The target is hypoxanthine phosphoribosyltransferase from Halanaerobium.

Target sequence: METDKNLGKIIISEKEISEKVEELATQINKDYKDKEIIIVSILKSSLYFMTDLTQMLEIPLKLDFLEISHYSDEDDSGIIRVTRDLEFSIANKEVLIIENIIRTGLTQSYLLRNLKSRNPKSLNICTFLNNTEKKLVELPVHYSGFEVKDEYLVGYGLDYKEKYRNLPYIAEYNFN

Starting binder: MTKEEYQREAFKIFKEAVRQAEEAGDPLAVWQLEEIHMVYSTLIQVAASDEEAREFFEQHKRHVSRVLN

Folding the sequences together gives this model.
């Protein structure tokens, strides 16, 4: 019985997700033919997309992750910490960043700056959702799934306060 | 100002912006502000000099202002 008043309409269905992931995988398989890649993803929101996409890739790959903590109000510093950095060296490697959603582009701009300093052979971005209206920076996106706008979205890794990540579709969240 | 001082000022600006966005009932603005602070707090911390930290601090301020306008 569905009684969650905050869970709104489905924006991207389970079927639409599956079809788009397959489409993106086809493009990546073609472009990286005869190459080996390191997949870099930020926990936790991209977990679902990264898993589905990489299971459709036919290219030798390694998975790696970054994790960034939230700031603490308990001191005046407001320091943000990377709680997990990459395990593998990316020097002279083909690197593909996988994101669930690009919103302002600032996170991805920071990632590009940081990872470029480690001298990869190439560094590209694949995002499942791309918010074209809320960008604060220009950003090269090599593979893009769906365009999204002003909606607060949950599902397929996207959350509100750690809820809804496991929905097999993407829906609006209504704050009332 | 030093890097540490820029960091503290950036956090003060961020907290006030979040308060304003919450008061306006704008949760999209809230997580945009969180993204801005996450990125620019990190950049200020790792800045090579106080001058570079100032540049990142000014960028932080501009992005926050754009979200709130």
């Amino acid at each position: 019985m569905e009684t969650d008043k905050n869970l709104g309409k489905i924006i991207i269905s389970e079927k639409e997700i599956s079809e788009k992931v397959e489409e993106l995988a086809t493009q990546i398989n073609k472009d990286y033919k005869d190459k080996e890649i390191i997949i870099v993803s930020i926990l936790k929101s991209s977990l679902y997309f990264m898993t589905d996409l990489t299971q459709m890739l036919e290219i030798p790959l390694k998975l790696d992750f970054l994790e960034i903590s939230h700031y603490s109000d308990e001191d005046d510093s407001g320091i943000i910490r990377v709680t997990r950095d990459l395990e593998f060296s990316i020097a002279n490697k083909e690197v593909l960043i996988i994101e669930n959603i690009i919103r302002t582009g600032l996170t991805q701009s920071y990632l590009l700056r940081n990872l470029k300093s480690r001298n990869p052979k190439s560094l590209n971005i694949c995002t499942f959702l791309n918010n074209t209206e809320k960008k604060l920076v220009e950003l090269p996106v090599h593979y893009s799934g769906f365009e999204v706008k002003d909606e607060y979205l949950v599902g397929y890794g996207l959350d509100y306060k750690e809820k809804y990540r496991n929905l097999p579709y993407i829906a609006e969240y209504n704050f009332n | 100002m030093t890097k540490e001082e820029y960091q503290r000022e950036a956090f003060k600006i961020f907290k006030e912006a979040v308060r304003q966005a919450e008061e306006a009932g704008d949760p999209l603005a809230v997580w945009q502000l969180e993204e801005i602070h996450m990125v620019y707090s990190t950049l200020i911390q790792v800045a090579a000099s106080d001058e570079e930290a100032r540049e990142f601090f000014e960028q932080h301020k501009r992005h926050v202002s754009r979200v709130l306008n």

All structures and binding outcomes here are computational predictions, and none comes from an assay.

## Mutant 1: Q7->G

Binder Q7, on helix 1, hydrogen-bonds to the backbone of target S77 and G78. Glycine is predicted to be neutral, so the starting design remains the reference, the best design so far. G7 only grazes S77, which suggests those bonds are dispensable.

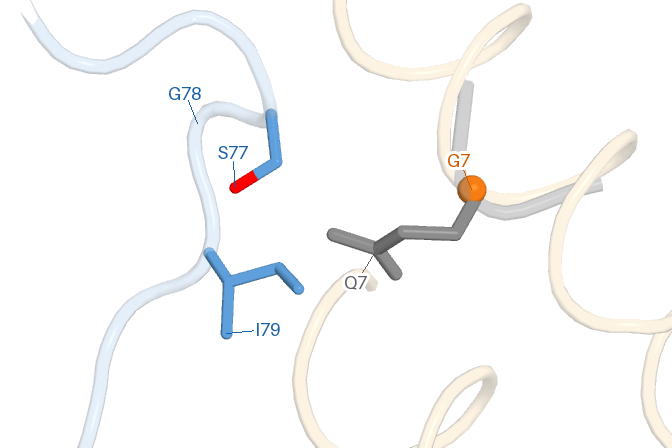
Q7->G beside target S77, G78 and I79, with the old side chain gray, the new one orange and target residues blue. These views use one predicted model apiece and draw its polar contacts as dashes; only those that persist from model to model count as bonds in the text.

## Mutant 2: I36->V

On helix 2, binder I36 rests against target L106 and L136. Shortening it is predicted to be neutral, and the reference stands. Valine reaches only L106, so the L136 contact probably adds little here.

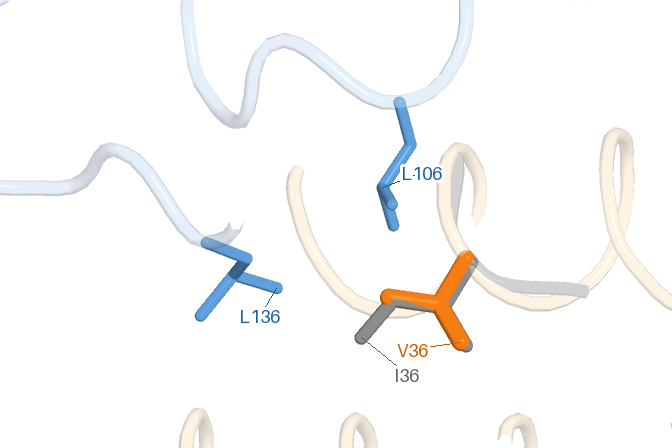
I36->V with target L106 and L136.

## Mutant 3: L28->A

Binder L28, early in helix 2, leans on target D150. Alanine is predicted to be beneficial, and this mutant becomes the reference. A28 touches target K134 and D150 and forms a backbone-to-backbone hydrogen bond with D150, perhaps because a small residue lets the chains approach. Elsewhere, binder K15 pairs with target D73, and binder E22 reaches target Y160 and F175.

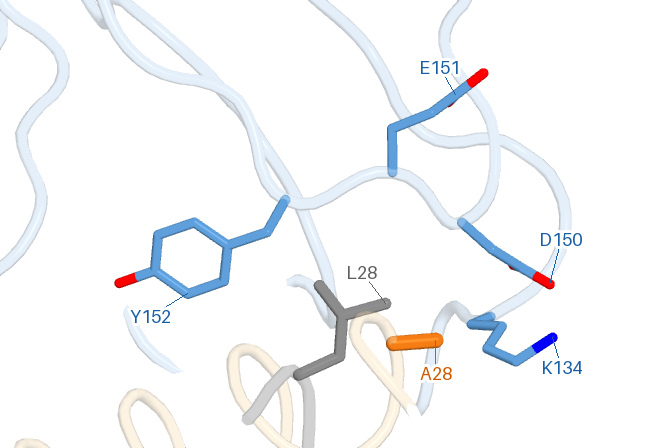
L28->A among target K134, D150, E151 and Y152.

## Mutant 4: V30->I and R66->P

Binder V30 lies against target Y152 and F175, while binder R66, on helix 3, just brushes target L136. The pair is predicted to be neutral and is not kept. I30 retains the same partners, and P66 has no lasting target contact. Proline may be tolerated because so little helix follows it.

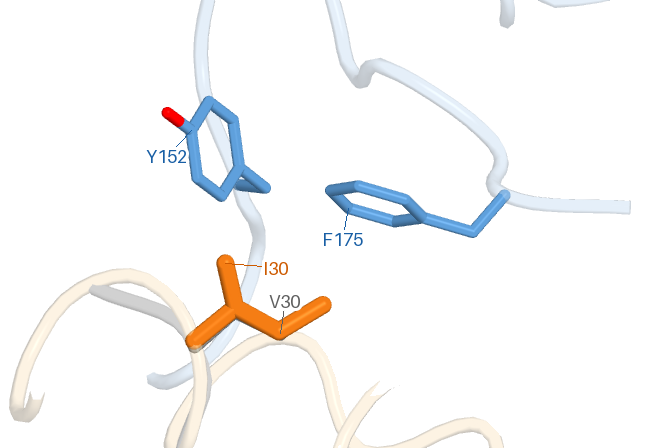
V30->I next to target Y152 and F175.

## Mutant 5: W31->M

Binder W31, on helix 2, contacts target R103, N131, K134 and Y152 and hydrogen-bonds to the backbone of D150 and E151. The edit is predicted to be deleterious, so tryptophan stays. Methionine keeps only R103 and Y152. It lacks both the broad ring and the indole NH donor, which likely explains the loss.

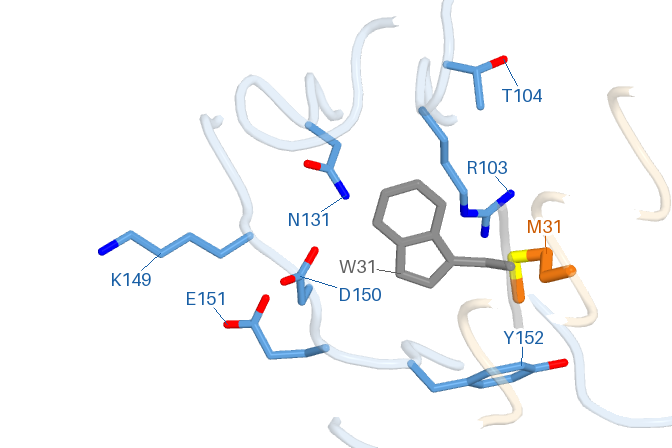
W31->M amid target residues including R103, N131, D150, E151 and Y152.

## Mutant 6: T42->L

Farther along helix 2, binder T42 makes only glancing contact with target I68, I80, V82 and Y110. Leucine is predicted to be strongly beneficial and enters the reference. L42 settles against target I68, I80, R81 and Y110. A larger, nonpolar side chain probably fills a mostly hydrophobic patch that threonine hardly reaches.

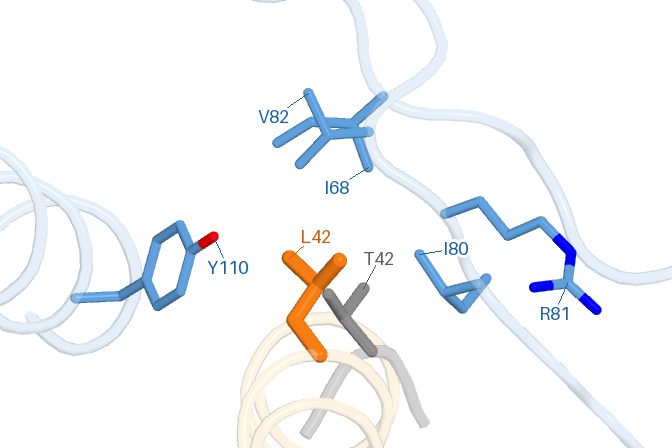
T42->L with target I68, I80, R81, V82 and Y110.

## Mutant 7: A28->L and V46->E

In the current reference, binder A28 only skims target K134 and D150, and binder V46, late in helix 2, has no stable target contact. Together the edits are predicted to be beneficial, and both are carried forward.

L28 lies along target D150, E151 and Y152, while E46 touches target Y110 and hydrogen-bonds to it. Since alanine is favored over leucine in mutant 3, E46 is a tempting explanation, but the background has changed and neither edit is tested alone in it.

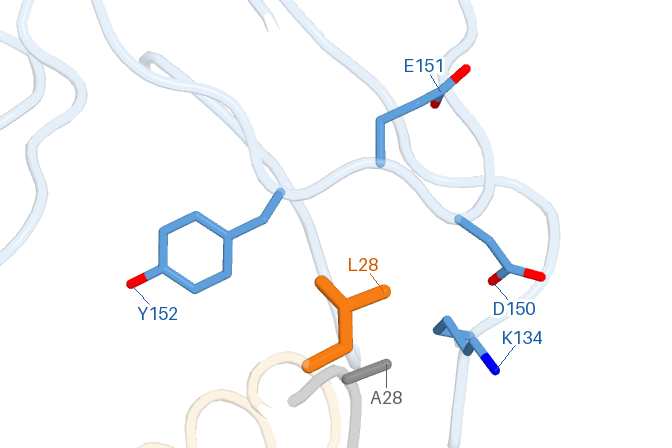
A28->L beside target K134, D150, E151 and Y152.

## Mutant 8: L28->M

The restored binder L28 contacts target D150, E151 and Y152. The prediction for methionine is neutral, leaving the reference unchanged. M28 meets the same residues, so these similarly sized nonpolar side chains seem interchangeable here.

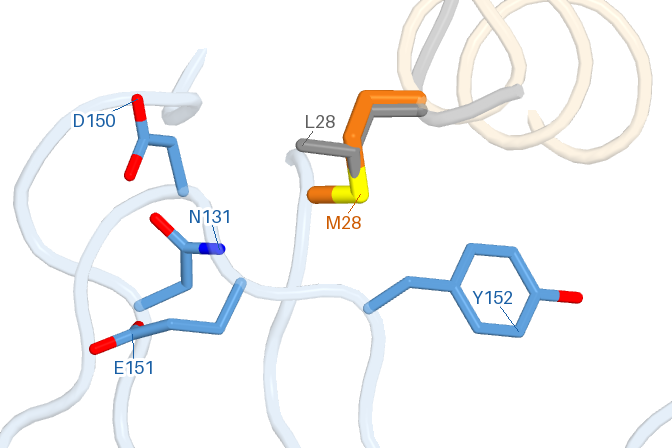
L28->M near target N131, D150, E151 and Y152.

## Mutant 9: L42->A and E52->R

Binder L42 sits against target I68, I80, R81 and Y110, and binder E52, on helix 3, forms a salt bridge with target R113. This combination is predicted to be strongly deleterious and is dropped. A42 retains only Y110, and R52 puts a positive charge near R113. Lost packing and charge repulsion are both plausible causes, but their shares cannot be separated.

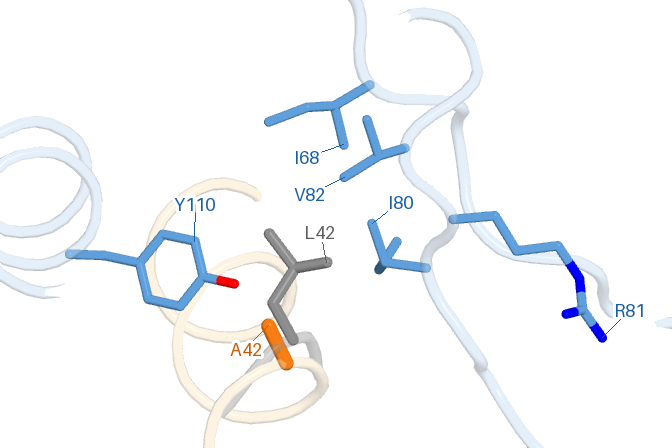
L42->A with target I68, I80, R81, V82 and Y110.

## Mutant 10: L28->K and E35->Y

Binder L28 touches target D150, E151 and Y152. Binder E35, midway along helix 2, hydrogen-bonds to the side chains and backbone of target T104 and T107. A strongly deleterious effect is predicted, and the reference holds.

K28 bonds to the backbone of target D150 and touches E151 and F175, whereas Y35 merely grazes T107. Losing the glutamate's bonds looks costly, though this mutant alone cannot assign the blame.

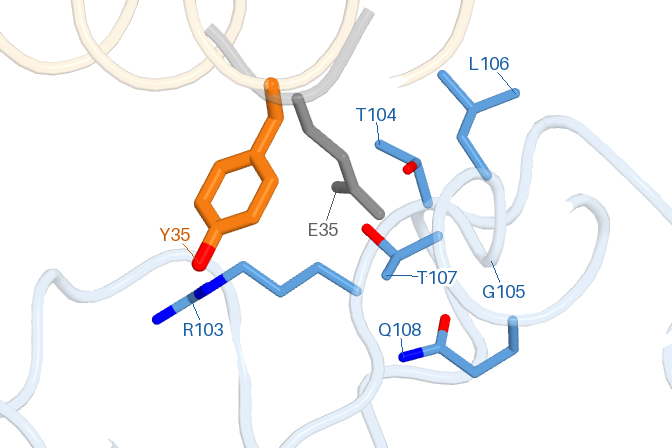
E35->Y beside the target stretch from R103 to Q108.

## Mutant 11: H37->F

Binder H37, on helix 2, touches target G78 and I80 and hydrogen-bonds to the G78 backbone. Swapping the ring is predicted to be neutral, so histidine remains. F37 loses the bond, keeps the packing and adds target Y71, possibly an even trade.

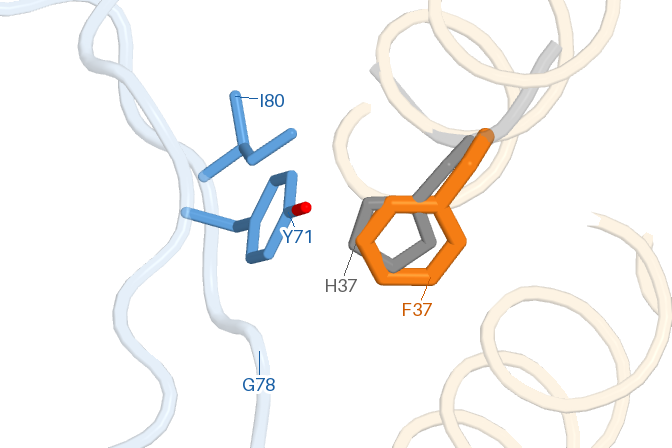
H37->F with target Y71, G78 and I80.

## Mutant 12: E35->Y

Binder E35, hydrogen-bonded to target T104 and T107, now changes alone. Tyrosine is predicted to be strongly deleterious and is not adopted. Y35 makes only faint contact with target R103 and T107. A carboxylate can accept bonds from threonine hydroxyls and backbone NH groups at once, which a bulky phenol probably cannot match. This edit could account for mutant 10 by itself, leaving the effect of L28->K unknown.

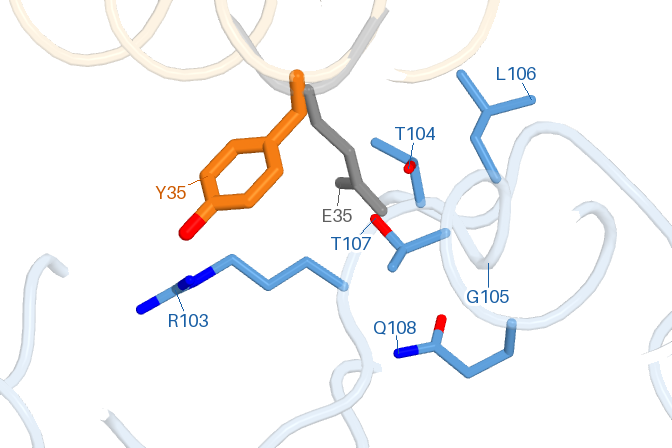
E35->Y with target residues including R103, T104 and T107.

## Mutant 13: R8->H

On helix 1, binder R8 makes a salt bridge with target D76. The edit is predicted to be neutral, and arginine stays. H8 rests against target S77 instead, suggesting that the bridge is not essential.

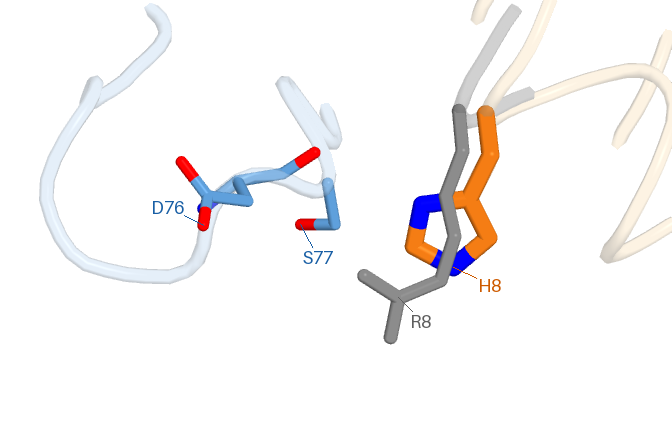
R8->H near target D76 and S77.

## Mutant 14: Q32->I

Binder Q32, on helix 2, lies against target T104 and K134. With isoleucine the predicted effect is neutral, so the reference is unchanged. I32 keeps both partners, and making this contact nonpolar apparently gains nothing.

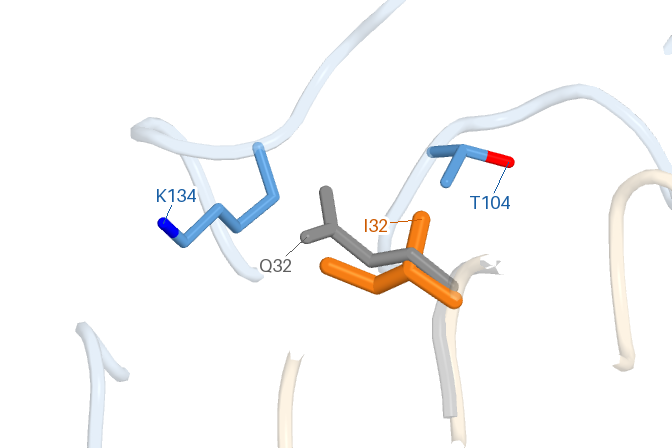
Q32->I beside target T104 and K134.

## Mutant 15: M38->R and Q45->I

On helix 2, binder M38 contacts target I68 and T107, while binder Q45 touches target I79 and hydrogen-bonds to the I80 backbone. The double mutant is predicted to be neutral and is set aside. R38 keeps only I68, and I45 only I79. The contacts do not clearly explain why these losses are tolerated.

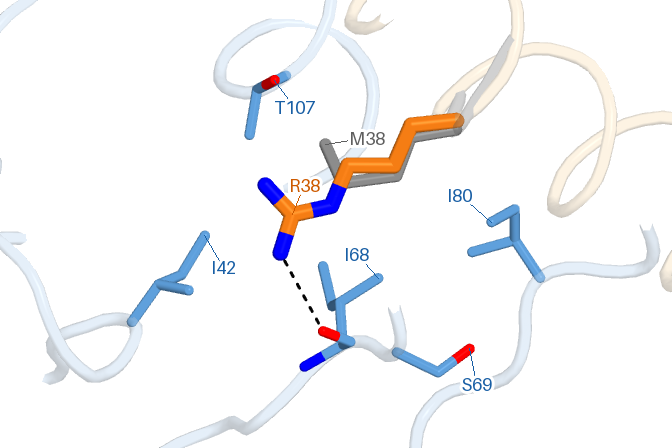
M38->R among target I42, I68, S69, I80 and T107.

## Mutant 16: R8->E and Q32->I

Binder R8 pairs with target D76, and binder Q32 touches target T104 and K134. Changing both is predicted to be neutral, and neither edit is kept. E8 has no persistent target contact, while I32 keeps the glutamine's partners. Tolerance of a charge reversal again suggests that binder position 8 contributes little.

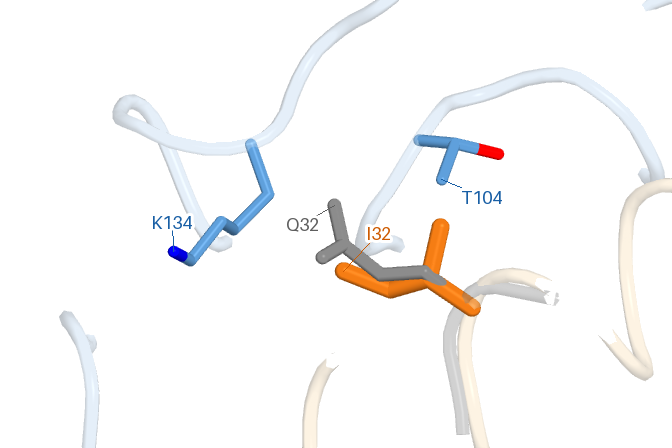
Q32->I with target T104 and K134.

## Mutant 17: Q32->D and R66->I

Binder Q32 sits against target T104 and K134, and binder R66 against target L136. The pair is predicted to be beneficial and gives the new reference. D32 keeps the T104 contact and forms salt bridges with target R103 and K134, while I66 stays on L136. An acid plausibly suits the basic neighbors, and isoleucine the nonpolar leucine, but neither edit is isolated.

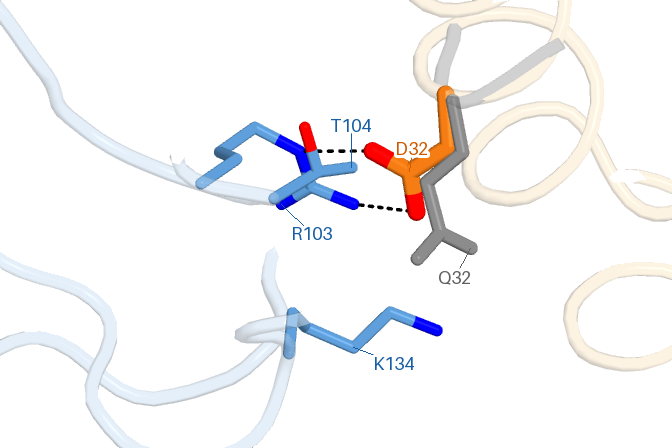
Q32->D beside target R103, T104 and K134.

## What this target wants

Mutant 17 is the best design overall. It carries Q32->D, T42->L, V46->E and R66->I, is predicted to bind far better than the start, and has a confidently modelled interface.

Final binder: MTKEEYQREAFKIFKEAVRQAEEAGDPLAVWDLEEIHMVYSLLIQEAASDEEAREFFEQHKRHVSIVLN

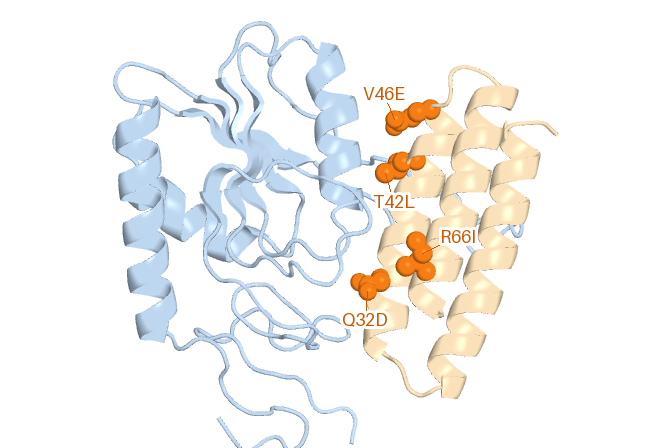
The final complex, with the target pale blue, the binder pale orange and side chains that differ from the start as orange spheres.

The predictions favor an interface carried by binder helix 2. The clearest preferences are glutamate at 35 to hydrogen-bond with target T104 and T107, a sizeable nonpolar residue such as leucine at 42 against target I68, I80 and Y110, and tryptophan at 31 against target R103 and Y152.

With support only from paired edits, they also favor acids at binder 32 (by target R103 and K134), 46 (by target Y110) and 52 (by target R113), plus isoleucine at 66 on target L136. Binder position 28 accepts alanine, leucine or methionine, and the substitutions tried at 7, 8, 30, 36, 37, 38 and 45 make little predicted difference.

In the binder, the predictions argue against tyrosine at 35, giving up the indole at 31, and shrinking residue 42 while placing a positive charge at 52.